# Side-chain replacements in a nanobody against a PaaI family thioesterase

The target, a bacterial PaaI family thioesterase: MSARVPVEFRGQPEPFFALLGFDIDEVQPDFCRMRLPFRPALRTGGEMVHGGAIASLIDSAGVVAVWSNVPPEITRGATASMTVHYLAAAEGVDLVAEARIVRRGRSVVFVDVTVSSPDGEPVAKGTLVYKLSGGSSRQG

The starting nanobody: QVQLQESGGGLVQPGGSLRLSCAASGSVGLIMRMGWYRQPPGKQREWVATITLDDKIYYADSVKGRFAISRDNAKNTVYLQMNDLKPEDTAVYYCNAMQPDRESWGQGTQVTVSS

A model of the two together, with the target as the first chain:
Amino acid sequence: MSARVPVEFRGQPEPFFALLGFDIDEVQPDFCRMRLPFRPALRTGGEMVHGGAIASLIDSAGVVAVWSNVPPEITRGATASMTVHYLAAAEGVDLVAEARIVRRGRSVVFVDVTVSSPDGEPVAKGTLVYKLSGGSSRQG
Amino acid sequence: QVQLQESGGGLVQPGGSLRLSCAASGSVGLIMRMGWYRQPPGKQREWVATITLDDKIYYADSVKGRFAISRDNAKNTVYLQMNDLKPEDTAVYYCNAMQPDRESWGQGTQVTVSS
Repeated sequence: MSARVPVEFRGQPEPFFALLGFDIDEVQPDFCRMRLPFRPALRTGGEMVHGGAIASLIDSAGVVAVWSNVPPEITRGATASMTVHYLAAAEGVDLVAEARIVRRGRSVVFVDVTVSSPDGEPVAKGTLVYKLSGGSSRQG
Repeated sequence: QVQLQESGGGLVQPGGSLRLSCAASGSVGLIMRMGWYRQPPGKQREWVATITLDDKIYYADSVKGRFAISRDNAKNTVYLQMNDLKPEDTAVYYCNAMQPDRESWGQGTQVTVSS
């Protein structure tokens, strides 16, 4: 049985998730599925979903997947790099991102993210290198 | 930012039990894990127990078998059941929540174990 994000823990979303309208569908260890429902504010000057919105979806889904499975001593992290490949235009459609951990090292995590339309057509893909740190860096 | 409120501390005799509660509220967002830390008198704060979003549970060796962490998602509340309490368990107990790259702490609740 997969773990799903409890509605009760989602209170008000983080400001950026609220700004973009991200919905978290599923979180499991080393996995996140996140949706970006289409809104006119997300488009370019035409009908296409803005590449910046797609990149933001990739980054956000990746970060959630990273944090889905970290030990208690890890308390800090940041995206060190991200690469986005735009595979197809997305016109007026919702998007689905699936983030999966490729490799979880002690301090560096490698993440693959795919973005598709709801019917499964590929729209973009990305990779993240995410740095972790923690343990005794926090004062108690 | 998430706000954490602990309750349930107090004075108890050795061998006794207490149940701590930590309620999460405010602008909570996605919480990836919650846990408990404690700060004994004159010592550094130390980790006690953690529960993750997917219900993985971790304990410090010093409390394994005596303490149990649990969660009630409907109430956004995490609990620490402390059994067989010992004088060395005396501390201020703090609730902690971790969102992606953001850590939040409660105010603390005092637990005192003495005869």

In the starting complex, the nanobody lay across a helix of the target bearing Val63, Val64, Trp67 and Ser68. CDR1 reached toward the target's Phe9 and Gln12, CDR2 toward its Val27 and Pro29, and CDR3 toward its Thr75 and Gly77. Beyond the helix ran the target's loop containing Pro71 and Pro72.

None of these nanobodies was made or assayed, so every structure and outcome is computed. Numbering runs sequentially along each chain, and "the parent sequence" means the best design at that point.

## 1. Asp101→Asn

With Asp101→Asn in CDR3, the nanobody was predicted to bind more strongly. Both residues lay against the target's Gly77 and hydrogen-bonded to its backbone, so the contacts did not explain the gain. Perhaps a neutral amide cost less to strip of water than a carboxylate. This mutant became the parent sequence.

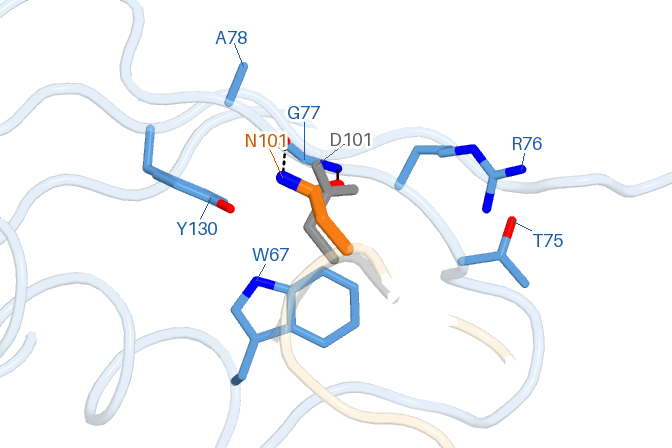
Asp101→Asn near the target's Trp67 and Gly77, with the old side chain gray, the new one orange and target residues blue. Here and below, any dashes link polar atoms that lie close in one sampled model; the text counts only contacts that most of the models share.

## 2. Ser27→Gly and Glu103→Asp

For Ser27→Gly with Glu103→Asp, the predicted outcome was essentially unchanged affinity. In CDR1, a glancing contact with the target's Gln12 became a hydrogen bond between backbones. In CDR3, the shorter acid no longer brushed the target's Thr75, and framework Asn73 also left the target's Pro6. These changes may have offset each other, and neither replacement was kept.

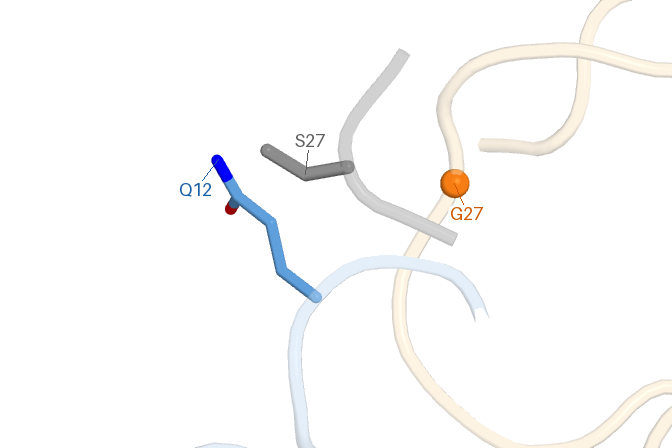
Ser27→Gly beside the target's Gln12.

## 3. Met32→Phe

As for Met32→Phe in CDR1, modelled binding was about the same. Methionine had rested on the target's Trp67 and Ser68, and the ring reached Val64 as well. The extra hydrophobic contact brought no clear benefit, so the parent sequence stood.

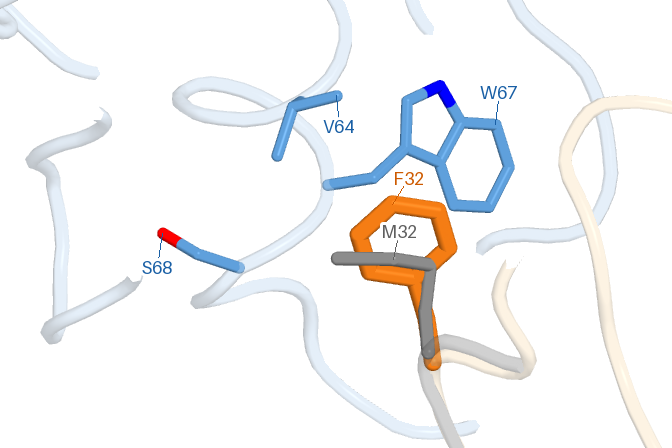
Met32→Phe with the target's Val64, Trp67 and Ser68.

## 4. Ile31→Phe and Lys56→Thr

Per the model, Ile31→Phe with Lys56→Thr probably left affinity much as it was. The old residues, in CDR1 and CDR2, had only grazed the target's Phe9 and Asn69, respectively, and neither successor held a lasting contact. The nanobody's Gln99 met the target's Pro13, while its links to the target's Glu8, Phe9 and Gln12 thinned. Both positions looked peripheral, and the pair was set aside.

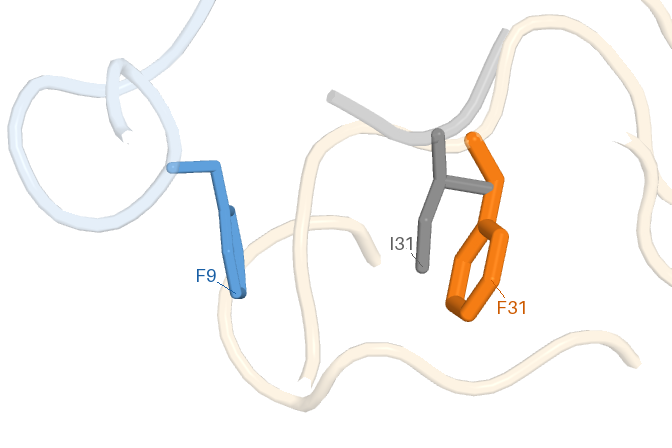
Ile31→Phe near the target's Phe9.

## 5. Met98→Val

With Met98→Val in CDR3, the nanobody was expected to bind less strongly. Methionine had lain against the target's Trp67 and Thr75, whereas the mutant could not be placed reliably. A short, branched side chain may have fitted there less well than a long, flexible one. Methionine stayed.

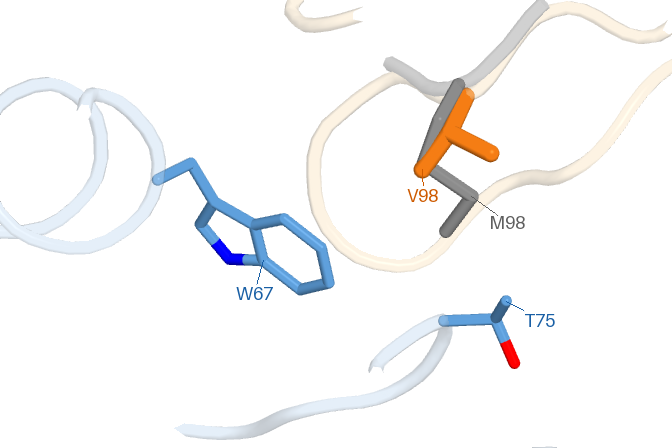
Met98→Val with the target's Trp67 and Thr75.

## 6. Gly29→Phe and Pro100→Leu

For Gly29→Phe with Pro100→Leu, the predicted outcome was a large gain of affinity. In CDR1, glycine's backbone hydrogen bond to the target's Gln12 gave way to a ring lying against its Phe9, Gly11 and Pro13. In CDR3, proline had touched the target's Val63 and Trp67, while leucine met Glu14, Phe17, Val63 and Val64.

The nanobody also settled differently, bringing its Asn101 onto the target's Trp67 and its Glu103 onto Thr75, while some framework contacts with the target's Pro6, Glu8 and Phe9 lapsed. Burying more nonpolar surface plausibly drove the gain, though neither replacement could be credited alone. Both entered the parent sequence.

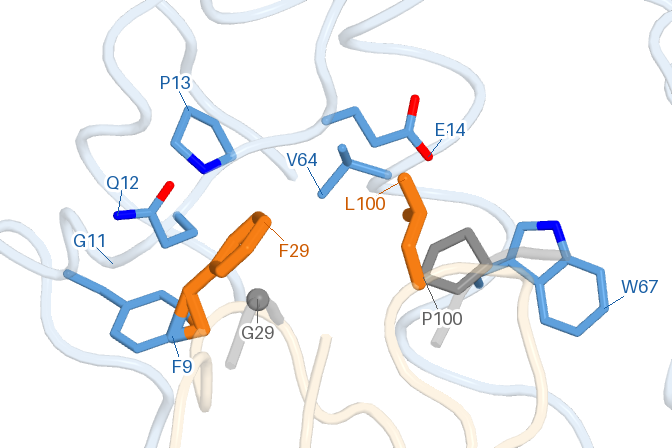
Gly29→Phe and Pro100→Leu near the target's Phe9, Pro13, Glu14 and Val64, with the old binder laid onto the new pose.

## 7. Arg33→His and Asp55→Ser

When it came to Arg33→His with Asp55→Ser, predicted binding suffered badly. Arg33, in CDR1, had rested on the target's Pro72 and hydrogen-bonded to the backbone of Pro71, Pro72 and Ile74. Asp55, in CDR2, had no regular partner. No dependable complex emerged, and histidine, with less reach and fewer hydrogen-bond donors, was the likelier cause. Both replacements were dropped.

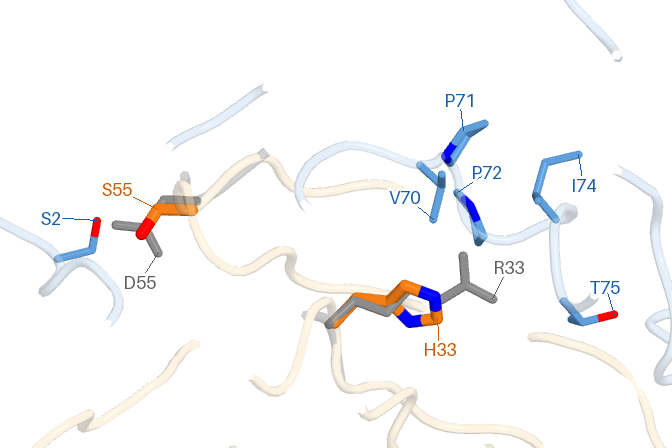
Arg33→His and Asp55→Ser, with the mutant laid onto the earlier pose near the target's Pro71, Pro72 and Ile74.

## 8. Leu53→Ile

According to the model, Leu53→Ile in CDR2 probably lowered affinity sharply. Leucine had lightly touched the target's Val27 and Ser68, while isoleucine met Val5 instead. The nanobody's Asn101 traded the target's Trp67 for Gly77, and its Glu103 left Thr75. These contacts hardly accounted for so large a loss, though branching nearer the backbone may have strained the loop. Leucine was retained.

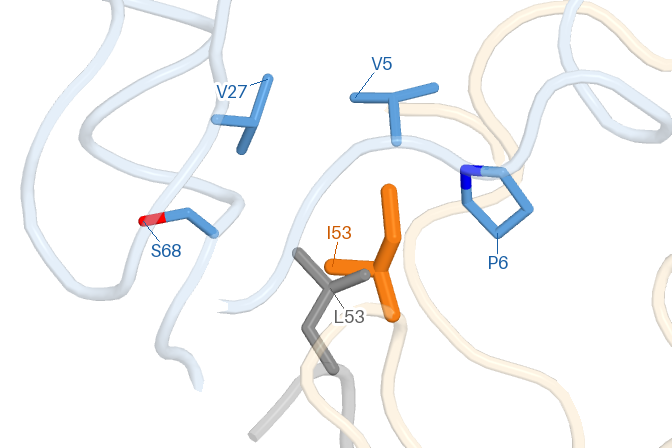
Leu53→Ile among the target's Val5, Pro6, Val27 and Ser68.

## 9. Phe29→Tyr, Leu53→Glu and Lys56→Leu

Given Phe29→Tyr, Leu53→Glu and Lys56→Leu, the nanobody was predicted to bind far less strongly. Its placement became uncertain. The mutant added a hydroxyl to the ring that had met the target's Phe9 and Pro13, put a charge where leucine had skimmed Val27, and removed a lysine that had grazed Asn69. Polar groups on greasy surfaces were plausible culprits, but the effects could not be separated. None was kept.

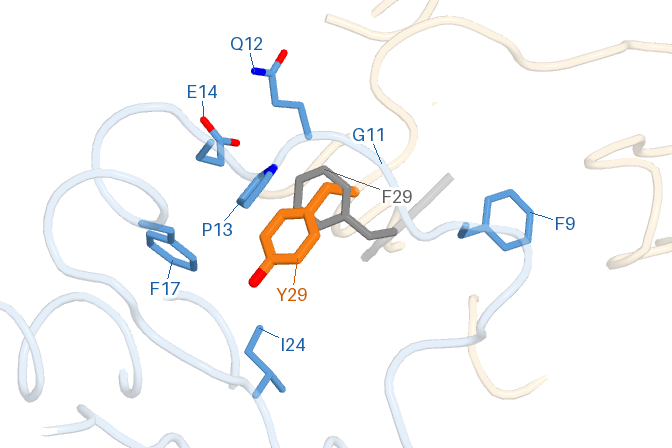
Phe29→Tyr near the target's Phe9, Gly11, Pro13 and Phe17.

## 10. Phe29→Leu and Arg33→Phe

For Phe29→Leu with Arg33→Phe, the computed outcome was a large loss of affinity. No trustworthy arrangement was found. Leucine offered less surface to the target's Phe9 and Pro13, and phenylalanine could not supply arginine's hydrogen bonds to the target's Pro71 to Ile74 loop. Either might have sufficed, and both were discarded.

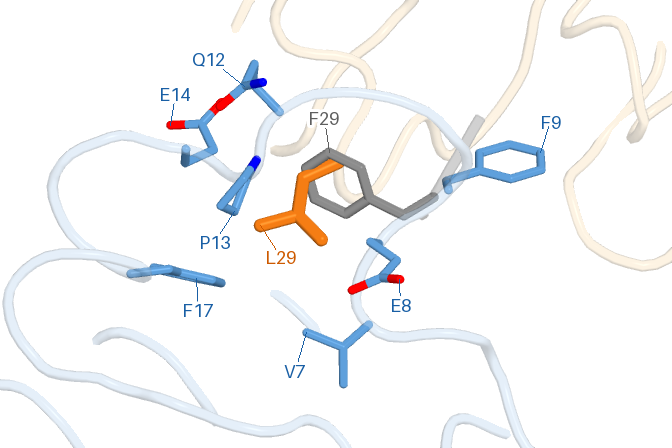
Phe29→Leu near the target's Phe9, Gln12, Pro13 and Phe17.

## 11. Arg33→Gly and Met98→Asn

As for Arg33→Gly with Met98→Asn, modelled binding deteriorated greatly. Glycine left no side chain to grip the target's Pro72 loop, and asparagine put a short polar group where methionine had met the target's Trp67 and Thr75. With no reliable complex to inspect, the blame could not be divided. The parent sequence stood.

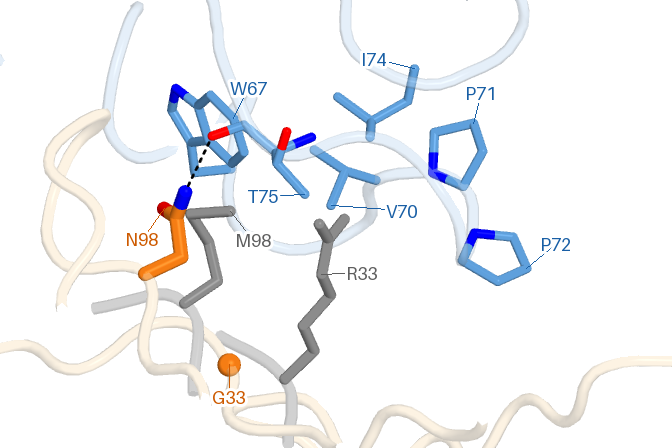
Arg33→Gly and Met98→Asn with the target's Trp67, Pro72, Ile74 and Thr75.

## 12. Met32→Phe

Per the model, Met32→Phe in the current parent sequence probably lowered affinity. Methionine now reached the target's Val64, Trp67 and Ser68 itself, so the ring added no partner. Meanwhile, the nanobody's Leu100 lost the target's Val64, and its Asn101 moved from Trp67 to Gly77. A replacement that had been neutral beside Pro100 may have crowded Leu100. It was not adopted here.

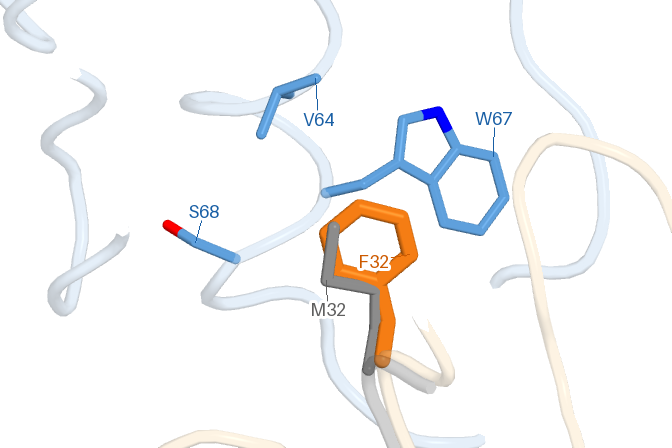
Met32→Phe against the target's Val64, Trp67 and Ser68.

## 13. Met98→Val

With Met98→Val in the current parent sequence, the nanobody was expected to bind much less strongly. Valine still touched the target's Trp67 and Thr75, but the nanobody sat differently. Its Asn101 left the target's Trp67, and its Arg102 formed a salt bridge with the target's Glu14. Keeping the same partners with a shorter side chain may have forced a poorer overall fit. Methionine stayed again.

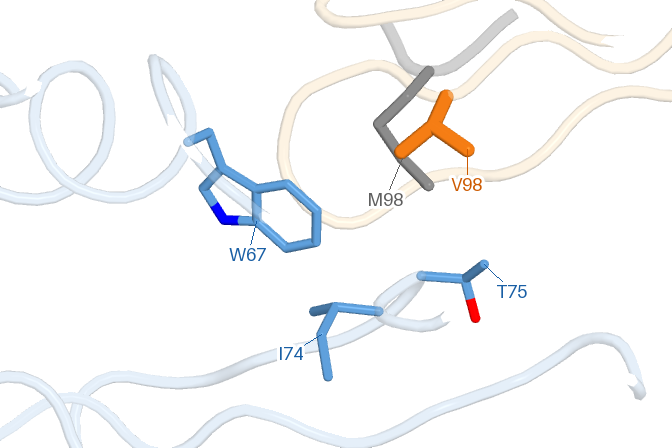
Met98→Val beside the target's Trp67, Ile74 and Thr75.

## 14. Leu30→Tyr and Leu53→Ala

For Leu30→Tyr with Leu53→Ala, the predicted outcome was a steep loss of affinity. Leu30, in CDR1, had nestled among the target's Phe9, Ile24 and Val64, where tyrosine may have been too bulky. Alanine cut back the side chain that had brushed the target's Val27 and Ser68. The mutant found no convincing position, and both leucines remained.

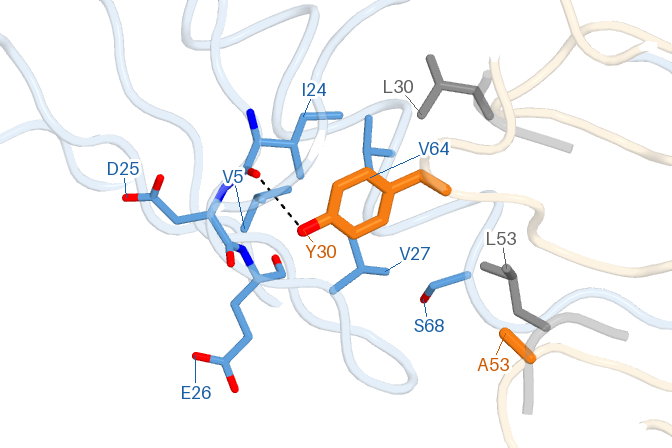
Leu30→Tyr and Leu53→Ala near the target's Ile24, Val27, Val64 and Ser68.

## 15. Asp54→Thr

On the matter of Asp54→Thr in CDR2, computed binding was largely unaffected. Aspartate had touched only the target's Pro29, while threonine covered Val27, Gln28 and Pro29 and hydrogen-bonded to the backbone of Ser68. Across the interface, the nanobody's Asn101 swapped the target's Trp67 for Gly77, and its Glu103 left Thr75. The richer local contacts gave no net advantage, and the parent sequence was unchanged.

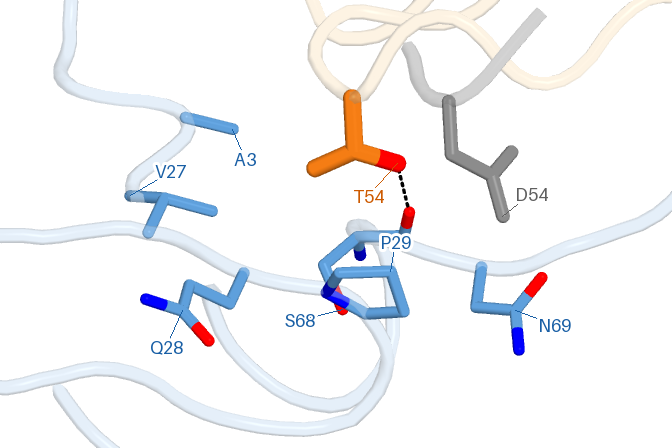
Asp54→Thr with the target's Val27, Gln28, Pro29 and Ser68.

## 16. Leu53→Pro and Asn101→Tyr

By the model's account, Leu53→Pro with Asn101→Tyr probably reduced affinity greatly. The complex was too uncertain to read. Proline may have distorted CDR2 near the target's Val27, or tyrosine may have been too large where asparagine had met the target's Trp67. Neither was carried forward.

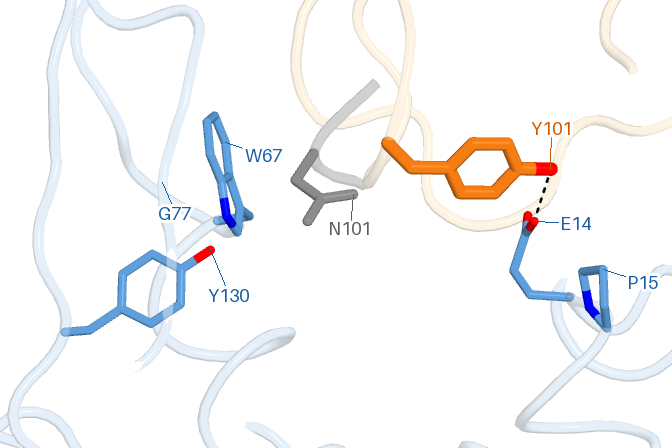
Asn101→Tyr near the target's Glu14, Trp67, Gly77 and Tyr130.

## 17. Met32→Phe, Thr52→Asn and Asp54→Thr

With Met32→Phe, Thr52→Asn and Asp54→Thr together, the nanobody was predicted to bind more strongly. Phe32 kept the target's Val64 and Trp67 but gave up Ser68. In CDR2, Thr52 had only skimmed the target's Val70, whereas Asn52 hydrogen-bonded to the backbone of Ser68. Thr54 again extended the contact with the target's Pro29 to Val27 and Gln28.

In CDR3, Asn101 exchanged the target's Trp67 for a hydrogen bond to Gly77, Leu100 lost Val64, and Glu103 lost Thr75. Since Phe32 alone had hurt this parent sequence and Thr54 alone had been neutral, the gain presumably came from Asn52 or from the combination. Asn52 was never tried by itself. All three were kept.

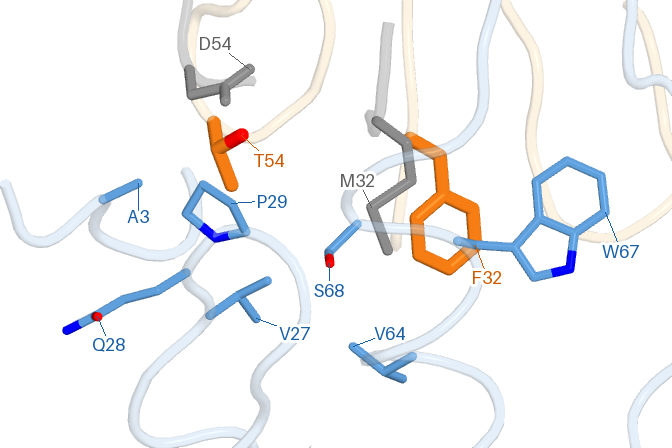
Asp54→Thr and Met32→Phe with the target's Val27, Gln28, Pro29, Val64, Trp67 and Ser68.

## What the target asked of a binder

Mutant 17 was the best design overall, predicted to bind far more strongly than the starting nanobody. It carried Gly29→Phe, Met32→Phe, Thr52→Asn, Asp54→Thr, Pro100→Leu and Asp101→Asn.

Its sequence: QVQLQESGGGLVQPGGSLRLSCAASGSVFLIFRMGWYRQPPGKQREWVATINLTDKIYYADSVKGRFAISRDNAKNTVYLQMNDLKPEDTAVYYCNAMQLNRESWGQGTQVTVSS

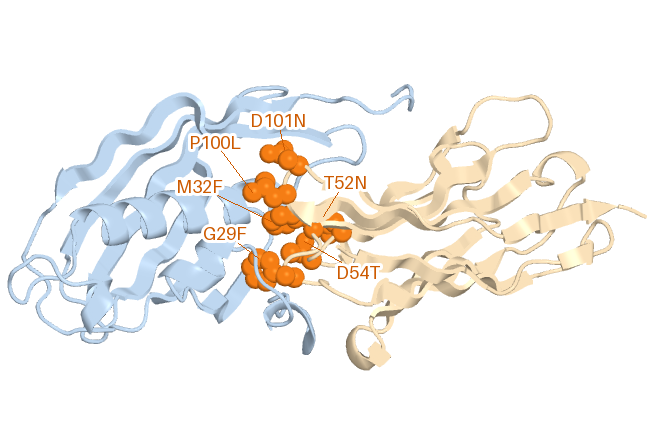
The final complex, with the target pale blue, the binder pale orange and side chains that differ from the start as orange spheres.

The predictions favored hydrophobic cover for two neighboring surfaces. The nanobody's Phe29 and Leu30 lay on the patch around the target's Phe9 and Phe17, while its Phe32, Met98 and Leu100 gathered around the target's Trp67. Position 98 preferred long, flexible methionine to valine, and phenylalanine at 32 succeeded only alongside the CDR2 replacements.

They also favored polar side chains that reached the target's backbone: the nanobody's Arg33 to the Pro71 to Ile74 loop, its Asn52 to Ser68, and a neutral Asn101 to Gly77. Beside the target's Val27, position 53 did best as leucine, and position 54 accepted threonine.

The predictions argued against shortening Met98 or disturbing Leu53, where even isoleucine was costly. Every mutant that replaced Arg33, Phe29 or Leu30 also fared badly, although each carried other replacements. Extra contacts alone were a poor guide, and a replacement's predicted effect could depend on the residues around it.